# Reading a helical minibinder one substitution at a time

Our starting design is a 73-residue minibinder that lays two helices against a helical region of its target, an SRPBCC family protein from a bacterium of the genus Aliiglaciecola.

Target sequence: MQINVKHDLKADVNAEQIWALIGEQFDSVGQWASGVASSSGKQSGSSINGSKFTGRTCQTDIGAVDETITEYNPGTFSVGYKAIASGMPFFVKQLNNRWKITPLGESSCQVSMHLVVDLTPIIGHLMAPLMKMQLTKLTGESVEELIYFATTGQIHVRKVKAQQKLMAKAA

Starting design: SEQERQIAKTQDEIELAEEVMREIAEFAEGVRNDDSIDGEEKKALLELARENFNIALAEYDRLQRKLAALRAQ

The predicted pose of the binder on its target:
């Protein structure tokens, strides 16, 4: 059983600026994404096409998510990775995410994201519709937050609120 | 405008929630009609489907209220 979630949003910034964040600064997702409290890059293992990182670890509401780069092409502005987390439901076999940035002009691009989730046959089939709805919301918010950060230099209000909530707990 | 963008996005989310509810209902109907599933397993699957449907319905209702609020601005 497979879920496919796709987003295509236009950004009023050149493709290189988006690529700097999502590809070159792969470790920086915790700085702009409301769903990621913190993140760190991994450099152990074999890099792909000269990528600075081989993966990343993200701290999320479901705990640590370990992501390994499976595709990296600066020439086409594409990066793909698989995700593994002990906090994922048992019926989730694998998550694969892919970003592609398509230039549209000197100061605009299309930001494309495709998430593929592999699920177990019976329980996965039951859970897939609700999971697709929840993941579509979460990933769509992340694409918006990326574009907002790239275009304005500011973090999105959803990220500000998430940081304030974490700071209140730490006090 | 930002309001128009938010309305269109909310409408897309409502359509997805409607699709999700429909798919869960179709799954539940398939389980009810499958005589190869024993009674205890069938009861458990139908209860889980009901729980998932109610989660999607709650999100649908929230989105409908959000849409109404956006249009009233």
């Amino acid at each position: 059983m497979q879920i496919n979630v796709k987003h295509d949003l236009k950004a009023d910034v050149n493709a290189e600026q988006i690529w700097a964040l999502i590809g070159e600064q792969f470790d920086s997702v915790g700085q702009w994404a409301s769903g990621v409290a913190s993140s760190s890059g991994k450099q152990s293992g074999s890099s792909i096409n000269g990528s600075k990182f081989t993966g990343r670890t993200c701290q999320t509401d479901i705990g640590a998510v370990d992501e390994t780069i499976t595709e990296y092409n600066p020439g086409t502005f594409s990066v793909g990775y698989k995700a593994i987390a002990s906090g994922m439901p048992f019926f989730v076999k694998q998550l694969n995410n892919r970003w592609k940035i398509t230039p549209l002009g000197e100061s605009s691009c299309q930001v494309s994201m495709h998430l593929v989730v592999d699920l177990t046959p019976i329980i996965g089939h039951l859970m897939a519709p609700l999971m697709k709805m929840q993941l579509t919301k979460l990933t769509g918010e992340s694409v918006e937050e990326l574009i907002y950060f790239a275009t304005t230099g500011q973090i999105h209000v959803r990220k500000v609120k998430a940081q304030q909530k974490l700071m209140a707990k730490a006090a | 405008s930002e309001q128009e963008r938010q309305i269109a996005k909310t409408q897309d989310e409502i359509e997805l929630a409607e699709e999700v509810m429909r798919e869960i209902a179709e799954f539940a109907e398939g389980v009810r009609n499958d005589d190869s599933i024993d009674g205890e397993e069938k009861k458990a699957l139908l209860e889980l489907a009901r729980e998932n449907f109610n989660i999607a319905l709650a999100e649908y209702d929230r989105l409908q209220r959000k849409l109404a609020a956006l249009r009233a601005q």

On the binder's first helix, K9 forms a salt bridge with target E144, L16 rests against M133 and T136, V20 against P129 and M133, E23 against P129, and F27 against H125 and L126. On the second, L48 meets target L126, N52 meets M127 and L130, I55 meets L130, and E59 meets M133, while R62 sits near the similarly charged K137.

All structures here are computer models, and every effect on binding is predicted from them rather than measured. Each variant is built on, and compared with, the best design so far, which we call the working design.

## 1. V20N

Binder V20 lies against target P129 and M133. Suppose the working design acquires V20N: which way would predicted binding move?

Sharply downward. The model can no longer place the binder with confidence. A polar amide between two nonpolar side chains probably gives up water without finding hydrogen-bond partners in return.

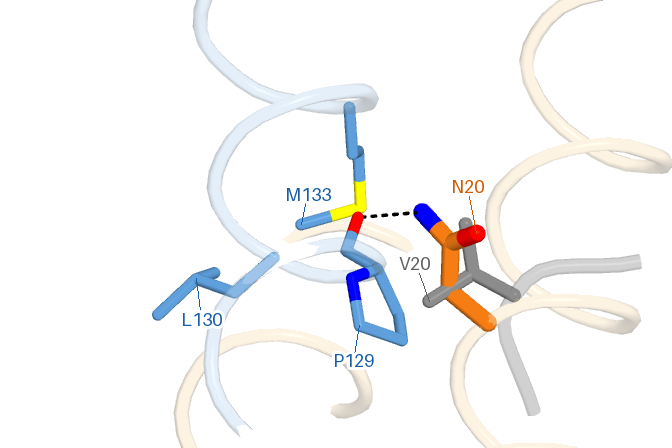
V20N beside target P129, L130 and M133, with the old side chain in gray, the new one in orange and target residues in blue. Only one of the repeated predictions is pictured each time, with dashes for its possible hydrogen bonds; the text goes by what most predictions agree on, which may be fewer bonds.

## 2. F27V and K43E

Binder F27 leans on target H125 and L126, while K43 has no lasting contact with the target. If we introduce F27V and K43E, should we expect improvement?

Yes, improvement is expected, and this becomes the working design. V27 keeps both partners, E43 stays clear of the target, and binder L45 now reaches L126. A smaller residue at 27 may let the helices settle closer, but we cannot divide the credit between the substitutions.

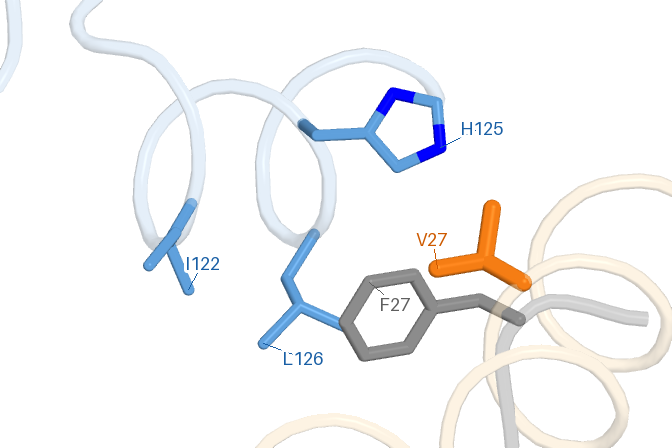
F27V with target I122, H125 and L126.

## 3. N52V

Binder N52 sits against target M127 and L130. Is it correct to say that N52V outperforms the working design?

No, it is predicted to underperform badly, and its position on the target becomes uncertain. Valine looks suited to such greasy neighbors, but it branches near the backbone and lacks an amide, so asparagine's shape or polarity may matter here.

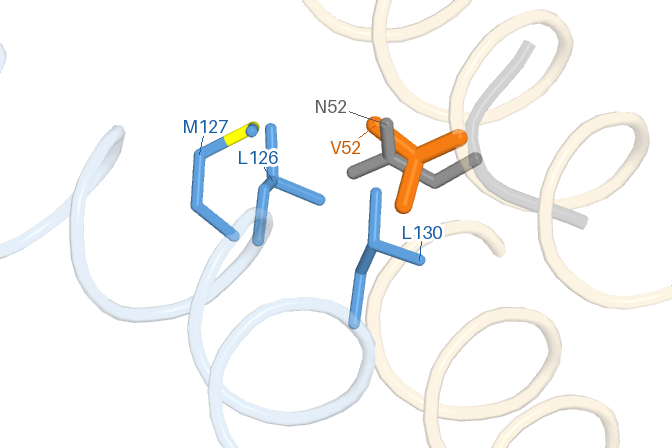
N52V with target L126, M127 and L130.

## 4. I24V

In the working design, binder I24 touches target P129. Is I24V an upgrade?

No, it is a large predicted downgrade. V24 still meets P129, so the contacts alone do not explain the drop. The missing methyl group may loosen the fit against the proline or between the binder's own helices.

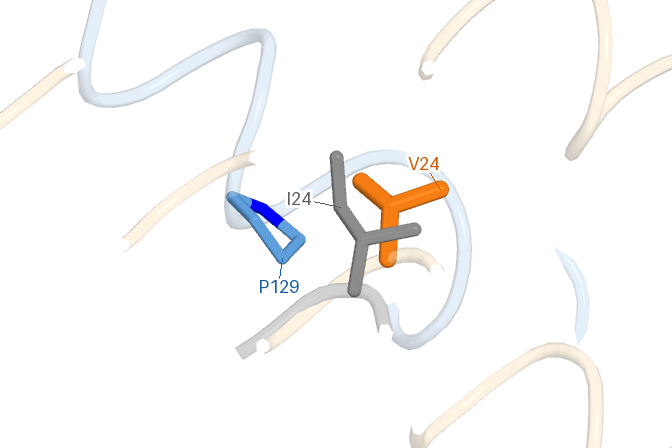
I24V with target P129.

## 5. N52S

We return to binder N52, beside target M127 and L130. With N52S, which way would predicted binding move?

Steeply downward. S52 keeps M127 but loses L130, and although binder A49 now meets L126 and E59 forms a salt bridge with K137, these do not compensate. Serine is polar too, but apparently too short to fill the site.

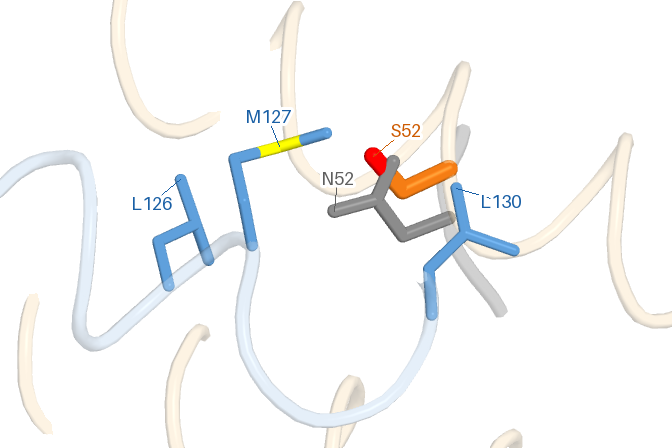
N52S with target L126, M127 and L130.

## 6. V31I

Binder V31, on the first helix, makes no consistent contact with the target. If we introduce V31I, should we expect improvement?

Yes, a gain is expected, and I31 joins the working design. It just grazes target L126. The added methyl may extend the nonpolar edge of the interface, though with so light a touch, firmer packing within the binder is also plausible.

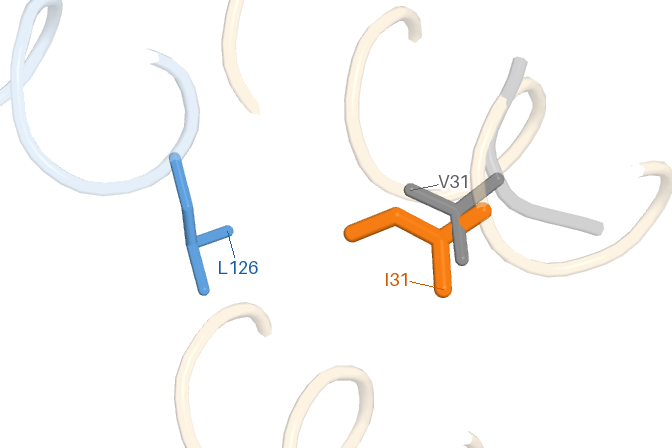
V31I with target L126.

## 7. V27Y

Binder V27 contacts target H125 and L126. Would it be correct to say that V27Y outperforms the working design?

No, it is predicted to underperform. Y27 reaches the same residues, so its extra bulk brings no new partner. This suggests that a compact side chain fits better here than an aromatic ring, which is consistent with the earlier paired change that removed phenylalanine.

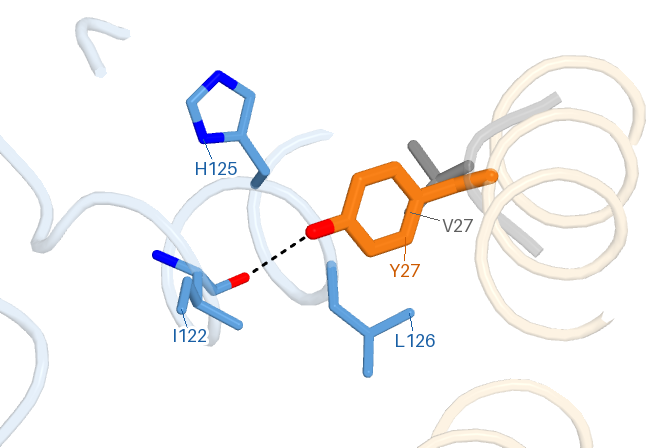
V27Y with target I122, H125 and L126.

## 8. E23K

Binder E23 lies across target P129. Is E23K an upgrade?

No, the prediction is a severe downgrade, with no reliable placement of the binder. Lysine also has a carbon stem to offer the proline, so the charge reversal is the likelier cause, perhaps because target K132 is nearby.

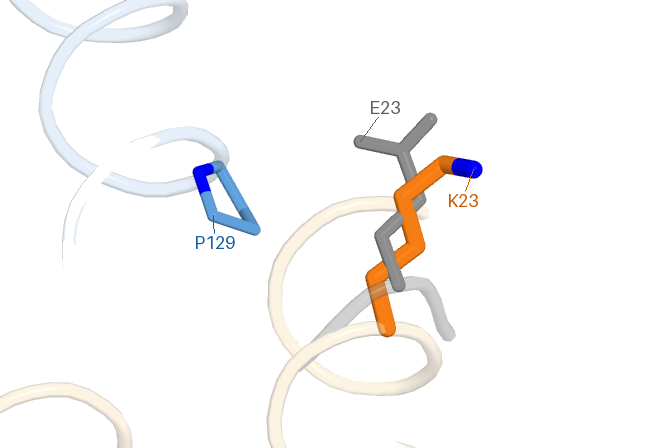
E23K with target P129.

## 9. A17L and I55W

Binder A17 brushes target M133, and I55 rests on L130. If the working design acquires A17L and I55W, where does predicted binding go?

Far downward, and the model finds no convincing arrangement for the complex. Both substitutions add bulk where the chains already meet, so crowding is a reasonable guess. Either or both could be responsible.

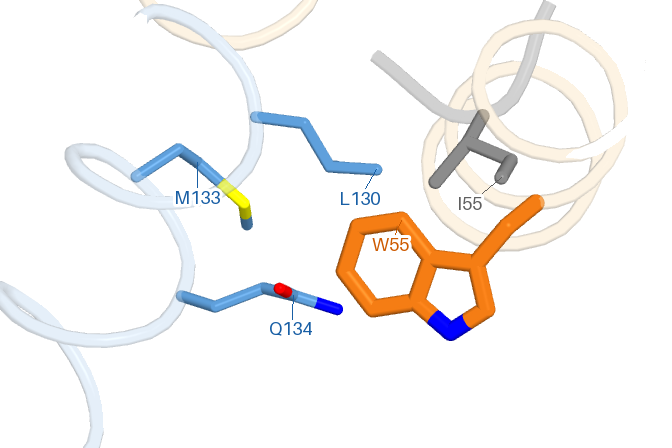
I55W with target L130, M133 and Q134.

## 10. L16I

Binder L16 nestles against target M133 and T136. Should we expect L16I to improve the binder?

No, expect a large decline. I16 loses T136 and only skims M133. The two side chains have the same atoms, but isoleucine branches closer to the backbone, which probably leaves less bulk where the target can meet it.

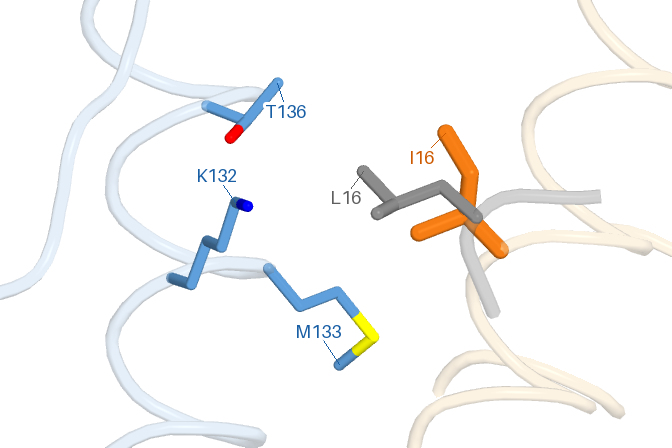
L16I with target K132, M133 and T136.

## 11. E59D

Binder E59 runs alongside target M133. Is it correct to say that E59D outperforms the working design?

No, it is predicted to fall far short. D59 keeps the charge but makes only faint contact with M133. Glutamate's longer stem probably supplies the packing, and aspartate is also less comfortable in a helix.

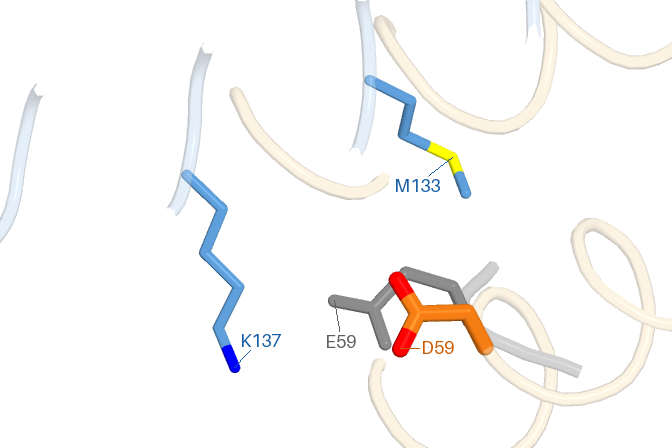
E59D with target M133 and K137.

## 12. L16M and E23L

Binder L16 contacts target M133 and T136, and E23 contacts P129. Is combining L16M with E23L an upgrade?

No, it is a major predicted downgrade, leaving the docking uncertain. The variant gives up both leucine's shape at 16 and the negative charge at 23. Each position has been sensitive on its own, so we cannot single out either.

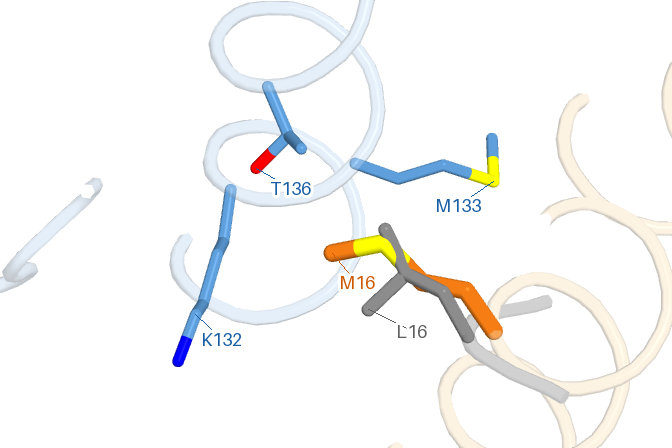
L16M with target K132, M133 and T136.

## 13. I55M

Binder I55 presses against target L130. Given I55M, which way would predicted binding move?

Downward. M55 still reaches L130 and is still nonpolar. The contacts offer no clear explanation, though flexible methionine may pay more to hold still than isoleucine does.

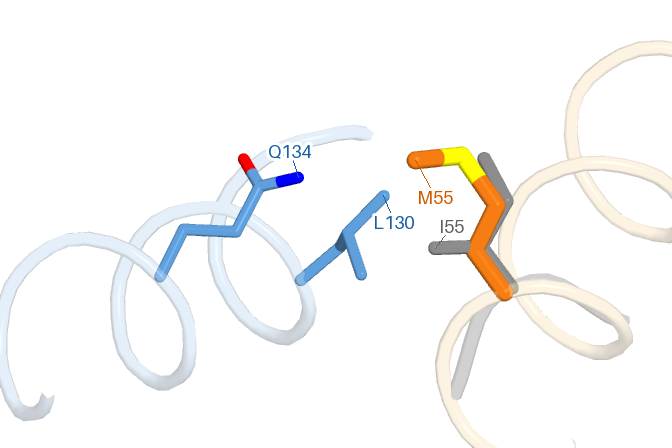
I55M with target L130 and Q134.

## 14. V20A

Binder V20 still sits against target P129 and M133. If we introduce V20A, should we expect improvement?

Yes, improvement is expected, and A20 enters the working design. It keeps M133 while letting go of P129. Alanine favors helices and may allow a closer approach. With asparagine's result in mind, we can infer that this spot suits something small and nonpolar.

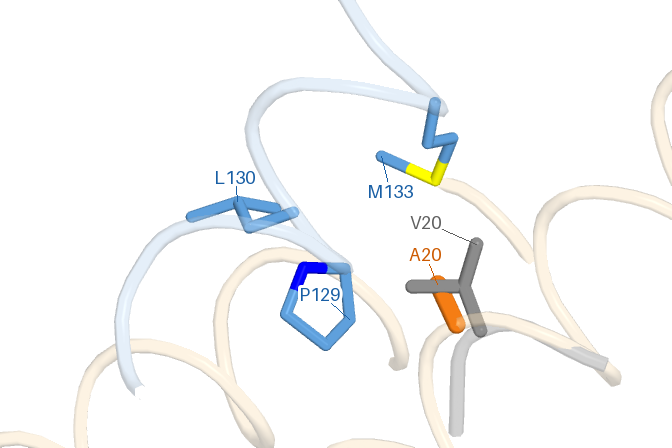
V20A with target P129, L130 and M133.

## 15. N52M

Binder N52 continues to touch target M127 and L130. Can we say that N52M outperforms the working design?

No, it is predicted to trail by a wide margin. M52 retains both partners, so simply reaching them is not enough. Asparagine's particular size and amide may be what counts, although no specific hydrogen bond is evident.

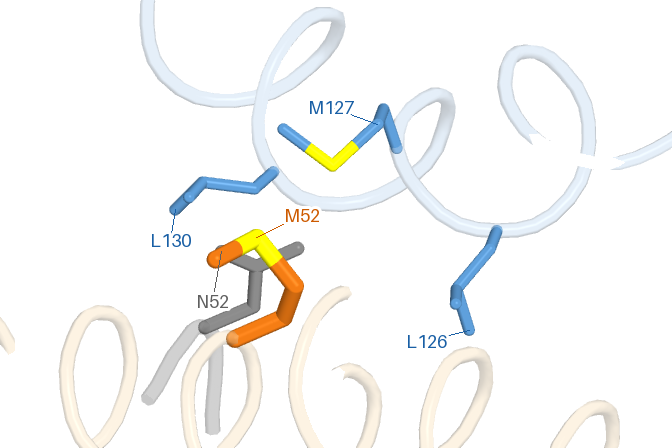
N52M with target L126, M127 and L130.

## 16. N52R and E59D

On the second helix, binder N52 meets target M127 and L130, and E59 meets M133. Is N52R with E59D an upgrade?

No, it is a steep predicted downgrade, and the binder has no dependable position. Arginine brings a long, charged group to a nonpolar patch, but E59D was already very costly alone, so arginine's share is unknown.

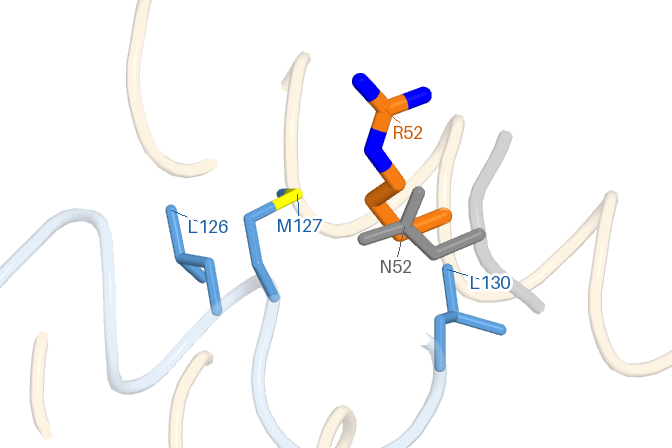
N52R with target L126, M127 and L130.

## 17. E13L

In the working design, binder E13 forms a salt bridge with target K137. With E13L, which way would predicted binding move?

Probably nowhere: it stays about flat, and we keep E13. L13 lies against K137, presumably along its carbon stem, and binder L16 regains a contact with M133 that the working design lacks. The new packing seems to offset the lost charge pair.

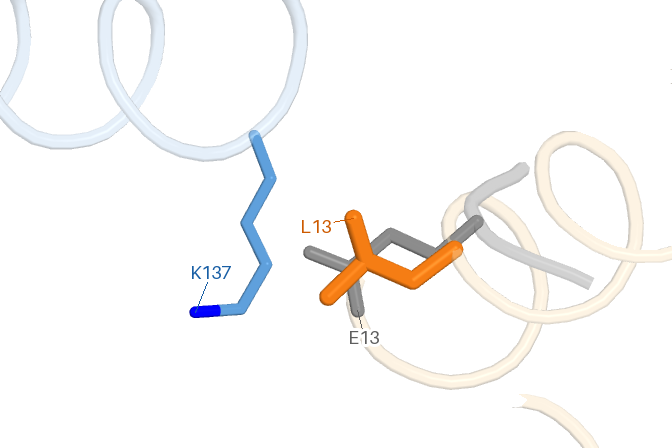
E13L with target K137.

## 18. L16F and L45E

Binder L16 now rests on target T136, and L45 on I122. If we introduce L16F and L45E, should we expect improvement?

No, expect a large decline, with the model unsure where the binder sits. Phenylalanine may crowd its site, and glutamate puts a charge against a nonpolar isoleucine. Neither is tested alone.

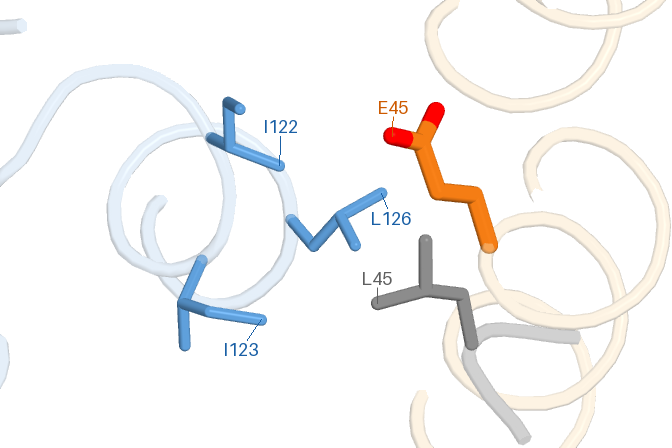
L45E with target I122, I123 and L126.

## What this target wants

The best design overall carries V20A, F27V, V31I and K43E. It is predicted to bind far better than the starting design, and its interface is modelled with confidence.

Final design: SEQERQIAKTQDEIELAEEAMREIAEVAEGIRNDDSIDGEEKEALLELARENFNIALAEYDRLQRKLAALRAQ

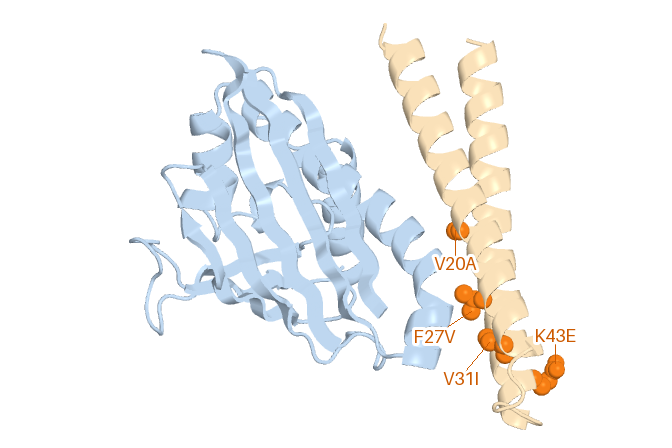
The whole final complex, with the target in pale blue, the binder in pale orange and the side chains that differ from the start as orange spheres.

The predictions favor a close fit to the largely nonpolar surface formed by target I122, L126, M127, P129, L130 and M133. On the binder's first helix, that means leucine at 16 against T136, a small nonpolar residue at 20 against M133, glutamate at 23 and isoleucine at 24 against P129, and a compact residue at 27 against H125 and L126. Isoleucine is preferred to valine at 31, although it makes no steady target contact in the final model.

On the second helix, L45 covers target I122 and L48 covers L126 and M127, though neither is varied alone. The predictions favor asparagine at 52 over every replacement tried, isoleucine at 55 against L130, and the full length of glutamate at 59 against M133.

Toward the edge, binder K9 pairs with target E144 and E13 with K137, though leucine is predicted to serve about as well at 13. Binder K9 and R62 also sit near the like charges of target R158 and K137, respectively, and the cost of that is untested.

The predictions argue against a polar amide at 20, a positive charge at 23, an aromatic ring at 27, and shorter side chains at 24 or 59. They also caution against trusting chemical similarity, since L16I, I24V and E59D all look mild and all carry a large predicted cost.